Designing a minibinder against AmmeMemoRadiSam system protein A

An arginine, set in a loop between a proline and a phenylalanine, was the most distinctive residue of the site on this bacterial target, AmmeMemoRadiSam system protein A. The site also took in neighboring strands and a short stretch of helix. All structures and outcomes here were computed, and none was tested by experiment.

Target sequence, possibly one domain of the protein: MDAIGSQALWLARQSVEYYVRSQALLPPPTDPPPLLRDPGAAFVTLRLGKALRGCIGTLGPTKPTLAHEIMANAVAAASSDPRFPPVAPSELVVLLYEVDILGALEPIPDEGHLDPDQYGVVVEAGGRRGVLLPAIEGVTTPSQQVAIAKSKALIRPSQAVTLYRFTVTRFREEGE

Starting binder, 64 residues: MTEEEADKIMQEGLDYFKKNVEKSIKKNGYVEFSLLDFLIDWSPKSLKKFLKWLDKKGLKDKFK

Modelled complex:
């Protein structure tokens, strides 16, 4: 794991652990590493083994730095994901962390510009937006990827959409 | 972690999410489409179960 990945994962873990133990937000670092100083977009994923425990992210920067983005999304993944109750202190020792740093959204003309292993997709129609990250198990074709993203946004299969793709740089802690 | 243990955790998450959808409807009369953003990394199996549940309950019209 390179230094950027180690720092991103450490920051996510510290943010969650501090929040869960103290119910306060960890102060942002005063001198973050260079790549974490610029605005950016990230997803933070919490897992128990292979099982999803929480995931919050942003598709574009909403904070002054990527460090702030990661910290905010980590706390939200632990406390505000409506699929799960807030993370309990007893879970902290078994949680695994993943940080996906997103590249810019790139408009594409059609599905032929997708590769589910390399790109995530955004579909957009009528103010609705569906998103799917790359490398999702069981999603192996661009057509599947688009269909699933449409389904997530309640966009009819036949409805035309604007398509975007994006890359992620994924850092994850090793599990058992 | 076995596949059975992972499936149980995913089912618990699905059930919890359904409760939050129902709470939003009870509190506000609708559910924001932004709530669907939390499906971004669900498996296709879990998503299919959720969408079937929405359809069976007639709740798709509650999203705004």
């Amino acid at each position: 794991m390179d230094a950027i990945g180690s720092q991103a994962l450490w920051l996510a873990r510290q943010s969650v652990e501090y929040y869960v133990r103290s119910q306060a937000l960890l102060p942002p670092p005063t001198d973050p590493p260079p790549l974490l100083r610029d605005p950016g977009a990230a997803f933070v994923t919490l897992r128990l083994g292979k099982a999803l425990r929480g995931c919050i992210g942003t598709l574009g920067p909403t904070k002054p730095t990527l460090a702030h983005e990661i910290m905010a999304n980590a706390v939200a993944a632990a406390s505000s994901d409506p699929r799960f109750p807030p993370v309990a202190p007893s879970e902290l020792v078994v949680l695994l962390y993943e940080v996906d740093i997103l590249g810019a959204l790139e408009p594409i003309p059609d599905e032929g510009h997708l590769d589910p292993d390399q790109y995530g997709v955004v579909v957009e129609a009528g103010g609705r937006r569906g998103v799917l990250l790359p490398a999702i198990e069981g999603v192996t074709t661009p057509s599947q990827q688009v269909a699933i993203a449409k389904s997530k946004a309640l966009i009819r299969p036949s409805q035309a959409v604007t398509l975007y793709r994006f890359t992620v740089t994924r850092f994850r802690e090793e599990g058992e | 972690m076995t596949e059975e243990e992972a499936d149980k955790i995913m089912q618990e998450g699905l059930d919890y999410f359904k409760k939050n959808v129902e709470k939003s409807i009870k509190k506000n009369g609708y559910v924001e489409f932004s709530l669907l953003d939390f499906l971004i990394d669900w498996s296709p199996k879990s998503l299919k179960k959720f969408l079937k549940w929405l359809d069976k309950k007639g709740l798709k019209d509650k999203f705004k």

Each trial made substitutions in the binder and was compared with the parent sequence, meaning the best design up to that point. The first parent was the starting binder, which the model could not place on the target with confidence.

Trial 1 introduced N20F/F38Q/L47M, and predicted binding was about the same. These substitutions, one in each binder helix, still gave no reliable placement, so there were no contacts to compare. The parent sequence was kept.

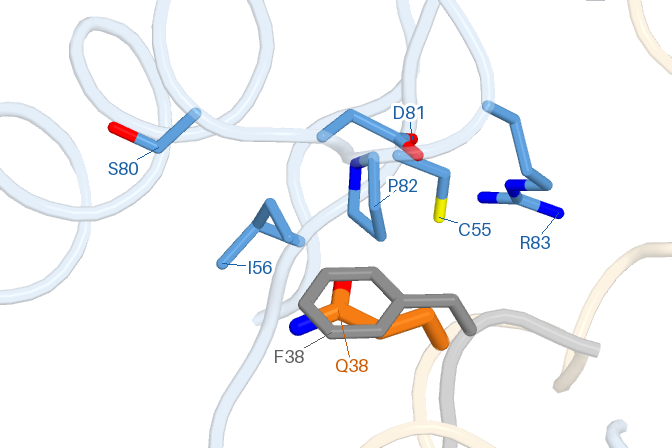
F38Q near target Ile56, Asp81, Pro82 and Arg83, with the old side chain in gray, the new one in orange and target residues in blue. Each close-up shows one of several predicted models, with close polar atoms joined by dashes; the description keeps to bonds found in a majority of the models.

With D41K/P44I/K52D in trial 2, the binder was predicted to bind much better, and a defined complex appeared. Binder Lys41, in the loop before the third helix, formed salt bridges with target Glu98 and Asp100, hydrogen-bonded to Thr45 and lay against Leu52, Cys55 and Leu133. Target Arg47 and Arg170 were also close, but the acidic pair would plausibly suit lysine better than the original aspartate. In the third helix, binder Ile44 met the hydrophobic target residues Ile136, Val139 and Ile148, while binder Asp52 made no lasting contact. The gain could not be assigned to one substitution, and all three entered the parent sequence.

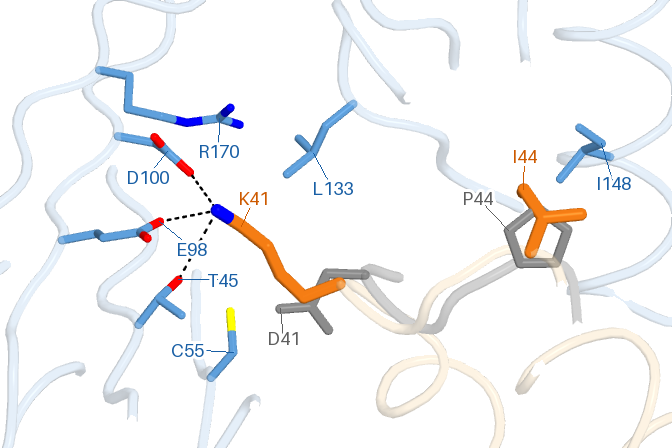
D41K/P44I among target Thr45, Cys55, Glu98, Asp100, Leu133, Ile148 and Arg170.

Trial 3 tested N20Q/F38S/I44P, which reduced predicted binding. Binder Asn20 had hydrogen-bonded to the backbone of target Pro82, whereas glutamine only rested against that residue. Serine at binder position 38 kept the backbone hydrogen bond to target Arg83 but lost the phenylalanine's contacts with Ile56 and Asp81. Binder Pro44 touched only Ile148 of the target's hydrophobic patch. Any of these losses could have contributed.

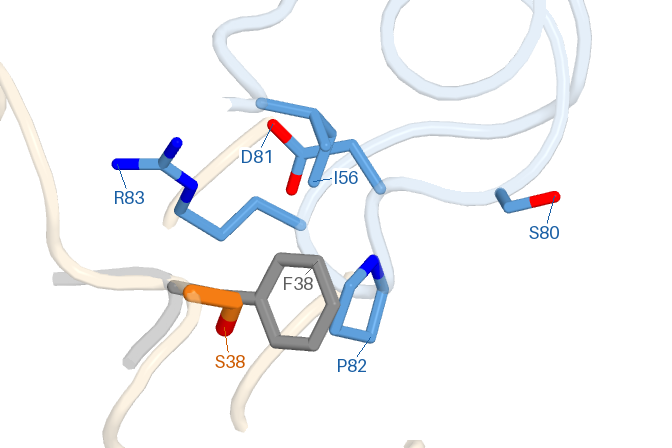
F38S beside target Ile56, Ser80, Asp81, Pro82 and Arg83.

Trial 4 made the single substitution G13S, and predicted binding was improved. Gly13, in the binder's first helix, had only grazed target Arg83 and Phe84. Serine hydrogen-bonded to the Arg83 backbone and sat against Phe84, so it probably filled a small gap while supplying a polar partner. It was carried into the parent sequence.

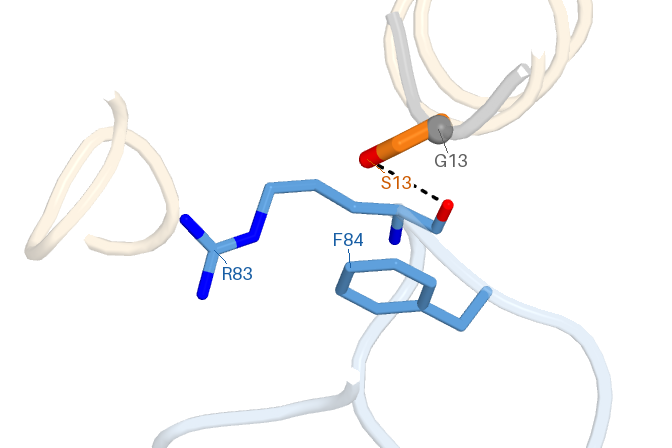
G13S next to target Arg83 and Phe84.

The M1W/E3T/K41N variant of trial 5 was predicted to bind much worse. Binder Asn41 kept the hydrogen bond to target Thr45, but being short and neutral it lost the salt bridges to Glu98 and Asp100, as well as the contact with Leu133. At the binder's N terminus, Trp1 added target Gly49 to an existing contact with Leu48, and Thr3 gave up a faint contact with target Lys50. Losing the lysine was the likeliest cause, though it was not tested alone.

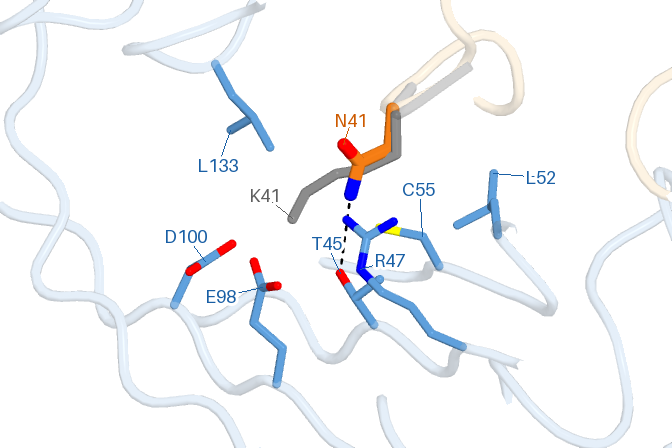
K41N with target Thr45, Arg47, Leu52, Cys55, Glu98, Asp100 and Leu133.

In trial 6, F17H/L47V sharply reduced predicted binding, and the binder could no longer be placed reliably. In the parent sequence, binder Phe17 had covered target Pro82 and Arg83, and binder Leu47 had leaned on target Lys152. Histidine is more polar than phenylalanine, and valine is shorter than leucine and less suited to a helix, so either could have been responsible.

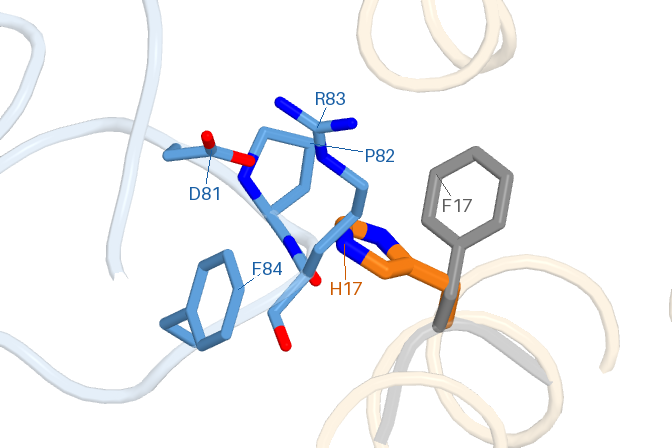
F17H near target Asp81, Pro82, Arg83 and Phe84.

For trial 7 the only substitution was I40D, and the design was predicted to bind worse. Ile40, in the binder loop, had nestled against target Phe43, Cys55 and Leu133. Aspartate kept the backbone hydrogen bond to target Arg83 and gained a salt bridge with Lys152 and a hydrogen bond to the Leu133 backbone, but it lost Cys55. Binder Ile44 also left target Ile136. The new polar contacts apparently did not repay the cost of putting a charge in hydrophobic surroundings.

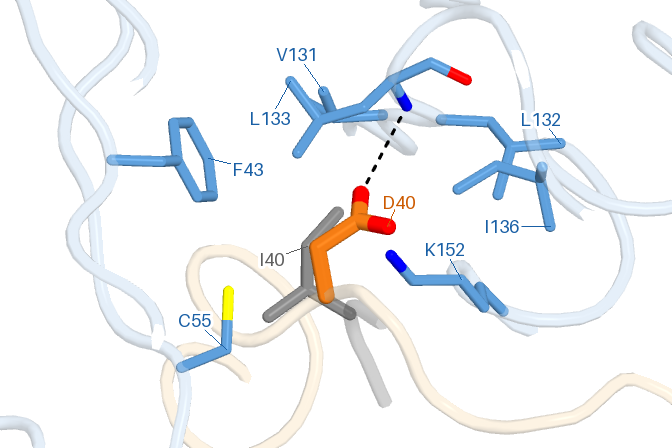
I40D among target Phe43, Cys55, Val131, Leu133 and Lys152.

Trial 8 combined S13I/L47V/F63I, and predicted binding fell steeply, with no dependable complex remaining. Isoleucine at binder position 13 had no hydroxyl to offer the target Arg83 backbone and may have been too bulky there. The variant also shortened binder Leu47 and removed the ring of binder Phe63, which had touched target Leu154. These effects could not be separated.

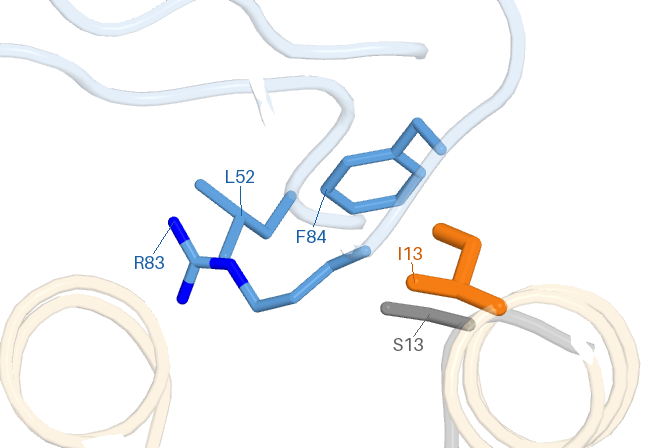
S13I near target Leu52, Arg83 and Phe84.

L39D, alone in trial 9, was predicted to bind much worse. Leu39, in the binder's second helix, had rested on target Lys152. The aspartate sat instead by target Phe43 and Cys55 and formed a salt bridge and a backbone hydrogen bond with Arg83. Meanwhile binder Phe38 lost target Ile56 and Asp81, and binder Leu36 lost target Ala153. Exchanging leucine for a charged group seemed to disturb the packing of this whole stretch.

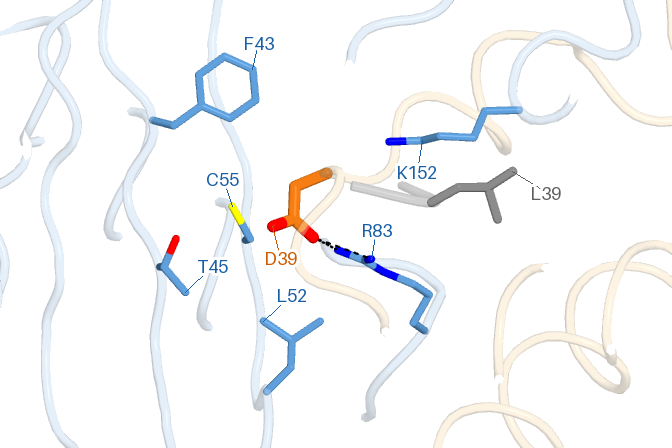
L39D with target Phe43, Cys55, Arg83 and Lys152.

Trial 10 brought in Y16F/F17V/F38Y, and predicted binding was greatly reduced. Binder Phe16 kept the tyrosine's contacts along target Pro82 to Pro85. Binder Val17, however, no longer reached target Pro82, and binder Tyr38 lost target Asp81. Binder Leu35 also slipped off target Pro82, and binder Leu39 moved from target Lys152 to Arg83. Thinner coverage of the proline was one possible explanation.

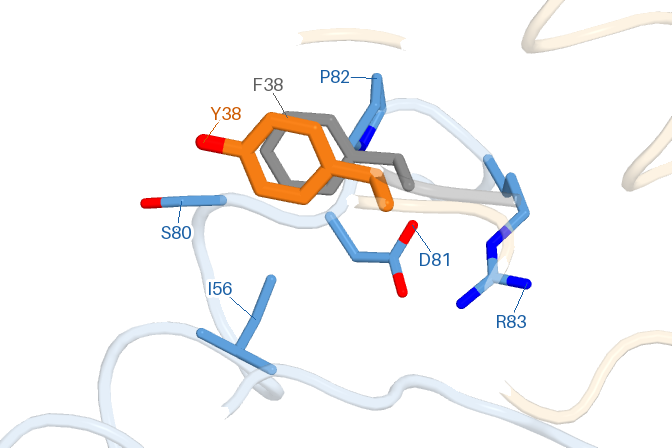
F38Y beside target Ile56, Ser80, Asp81, Pro82 and Arg83.

After S13D/F33A/F38P in trial 11, the design was predicted to bind far worse and had no trustworthy position on the target. It lacked the rings of binder Phe33, formerly against target Arg128 and Leu154, and binder Phe38, formerly against target Ile56, Asp81 and Pro82. Proline could also have distorted the second helix, and binder Asp13 put a charge where serine had met the target backbone.

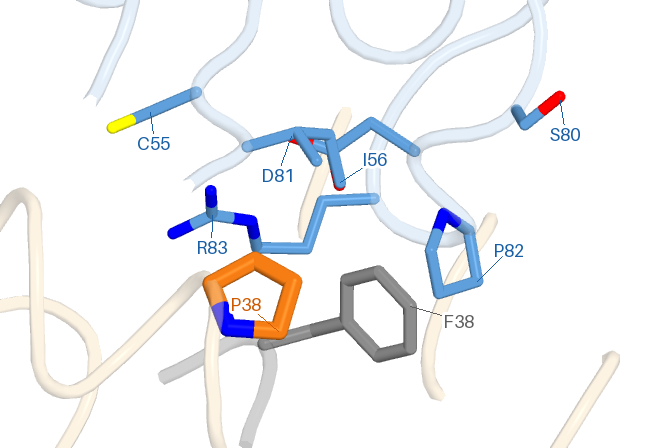
F38P near target Cys55, Ile56, Asp81, Pro82 and Arg83.

Trial 12 paired Y16L/L36Q, which lowered predicted binding. Binder Leu16 touched target Arg83 and Phe84 but missed the flanking Pro82 and Pro85, which the tyrosine had spanned. Binder Gln36 left target Ala153 and Leu154 for Arg129, and binder Phe33 lost its contacts too. Reduced hydrophobic packing in both places may have accounted for the decline.

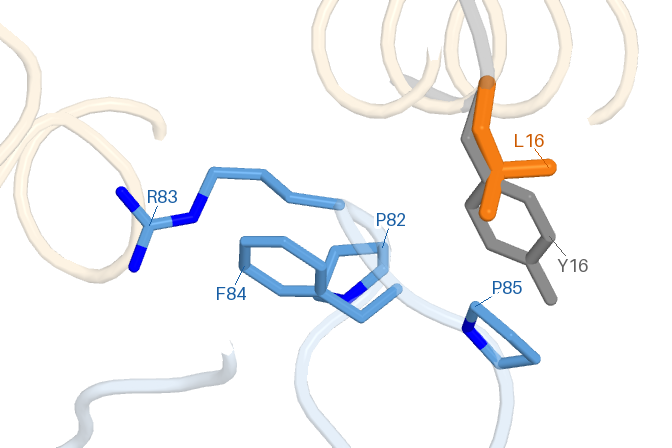
Y16L against target Pro82, Arg83, Phe84 and Pro85.

In trial 13, F33L/L35F/K60L left predicted binding essentially unchanged. Binder Leu33 kept target Arg128 but lost Leu154, while binder Phe35 and Leu60 retained their predecessors' contacts with target Pro82 and Leu154, respectively. These positions seemed to tolerate other large hydrophobic side chains, at least in combination. The parent sequence stayed as it was.

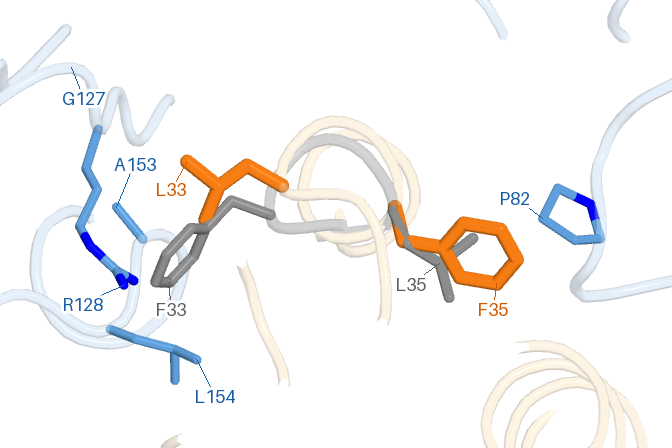
F33L/L35F with target Pro82, Gly127, Arg128, Ala153 and Leu154.

The design in trial 14 carried E3D/F17Y/L35E and was predicted to bind much worse. The binder shifted, and none of the new side chains held a stable contact. Binder Phe17 and Leu35 had both lain against target Pro82, so adding a hydroxyl and a charge there may have dislodged that face. Binder Phe38 lost target Asp81 and Pro82 as well.

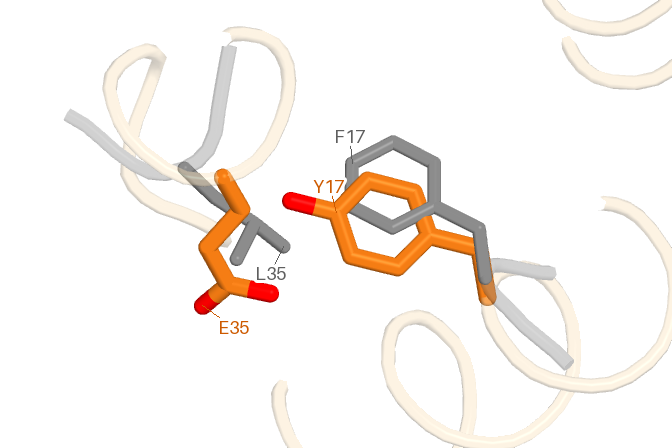
The binder side chains at F17Y/L35E.

Trial 15 used F17A/F33E/L39D, and predicted binding dropped substantially. Binder Ala17 lost target Pro82, and binder Glu33 only brushed target Gly127 and Arg128. This time binder Asp39 stayed by target Lys152 and made a backbone hydrogen bond to it, but binder Ile40 lost its backbone bond to target Arg83. As in trial 9, aspartate at position 39 came with disturbed neighbors, although the lost rings may also have mattered.

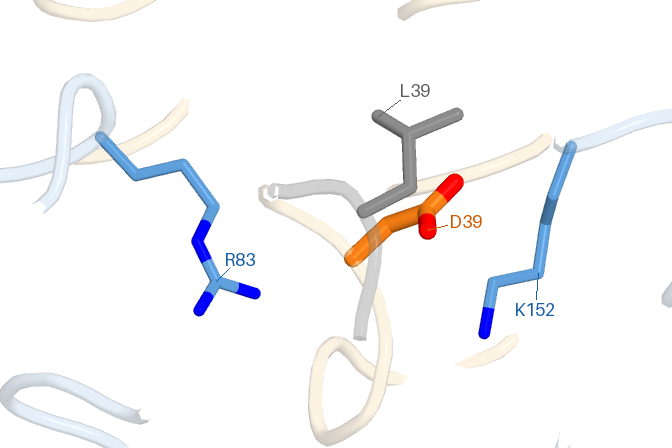
L39D between target Arg83 and Lys152.

With I25V/L47I in trial 16, the binder was predicted to bind better. Binder position 25, in the first helix, had no persistent target contact with either side chain, and binder Ile47 rested on target Lys152 as leucine had. Elsewhere, binder Phe38 gained packing against target Arg83, and binder Ile9 lost target Leu48. The contacts did not clearly explain the gain. Both substitutions joined the parent sequence.

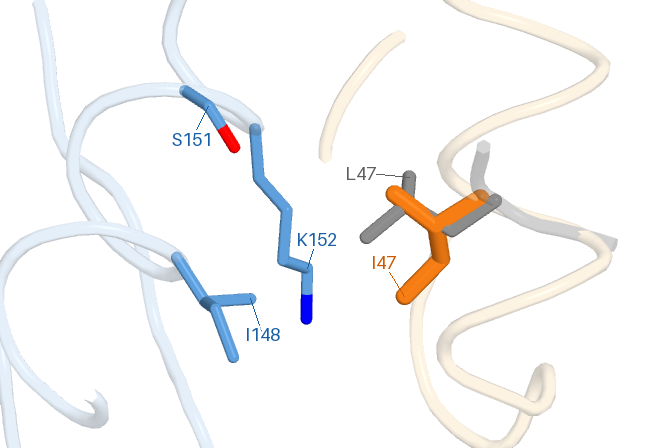
L47I next to target Ile148, Ser151 and Lys152.

Trial 17 introduced F17D/F38E/I40L, which was predicted to bind far worse and yielded no credible complex. Acidic side chains replaced binder Phe17 and Phe38, both of which had lain on target Pro82 and Arg83. Any attraction to the arginine apparently failed to make up for the rings. The effect of leucine at binder position 40 could not be judged separately.

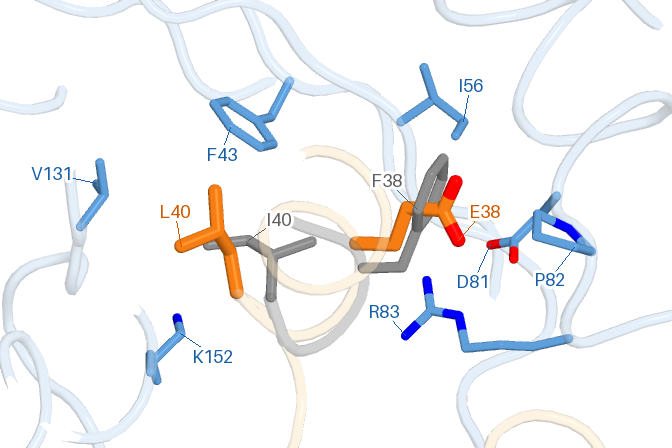
F38E/I40L with target Phe43, Ile56, Asp81, Pro82, Arg83, Val131 and Lys152.

In trial 18, Y16E/F17W greatly reduced predicted binding, and the binder's placement became uncertain. Glutamate removed the binder ring that had stretched from target Pro82 to Pro85, and tryptophan may have been too large for the space binder Phe17 had occupied. Neither was tested alone.

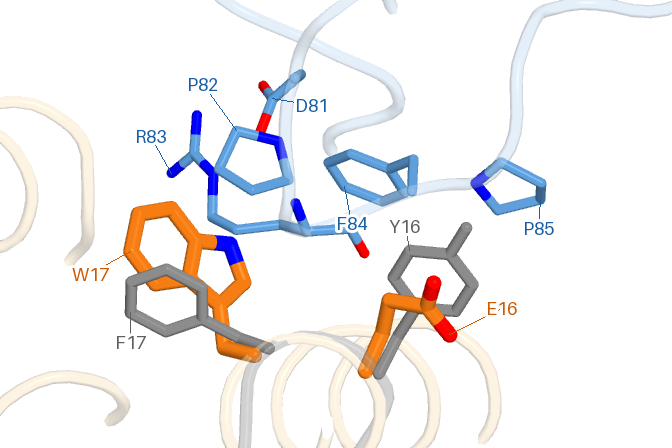
Y16E/F17W near target Asp81, Pro82, Arg83, Phe84 and Pro85.

The best design overall came from trial 16 and carried G13S/I25V/D41K/P44I/L47I/K52D. It had a confidently modelled interface and was predicted to bind much better than the starting binder.

Final binder: MTEEEADKIMQESLDYFKKNVEKSVKKNGYVEFSLLDFLIKWSIKSIKKFLDWLDKKGLKDKFK

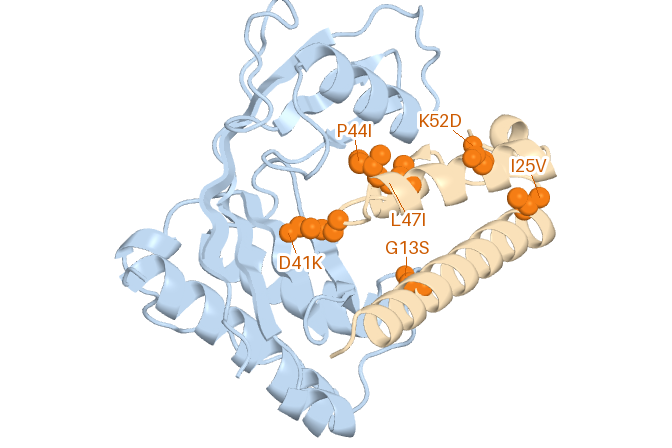
The final complex, with the target in pale blue, the binder in pale orange and side chains that differ from the start as orange spheres.

Overall, the predictions favored a binder that wrapped the target's Pro82 to Pro85 loop in aromatic side chains, namely Tyr16, Phe17 and Phe38, with a small hydrogen-bonding serine at position 13. Binder Asn20 and the backbones of Phe38 and Ile40 added hydrogen bonds to that loop. They also favored a long, positive side chain at binder position 41, reaching target Glu98 and Asp100. Around it, the preferred binder residues were hydrophobic: Ile40 against target Phe43, Cys55 and Leu133, Ile44 against target Ile136, Val139 and Ile148, and Leu36, Leu39 and Ile47 along target Lys152 to Leu154.

The clearest thing to avoid was aspartate at binder position 39 or 40, each of which reduced predicted binding on its own despite forming a salt bridge. Every variant that replaced binder Tyr16, Phe17 or Phe38 in a docked parent, or put valine at position 47, was also predicted to bind worse, although those substitutions always came with others.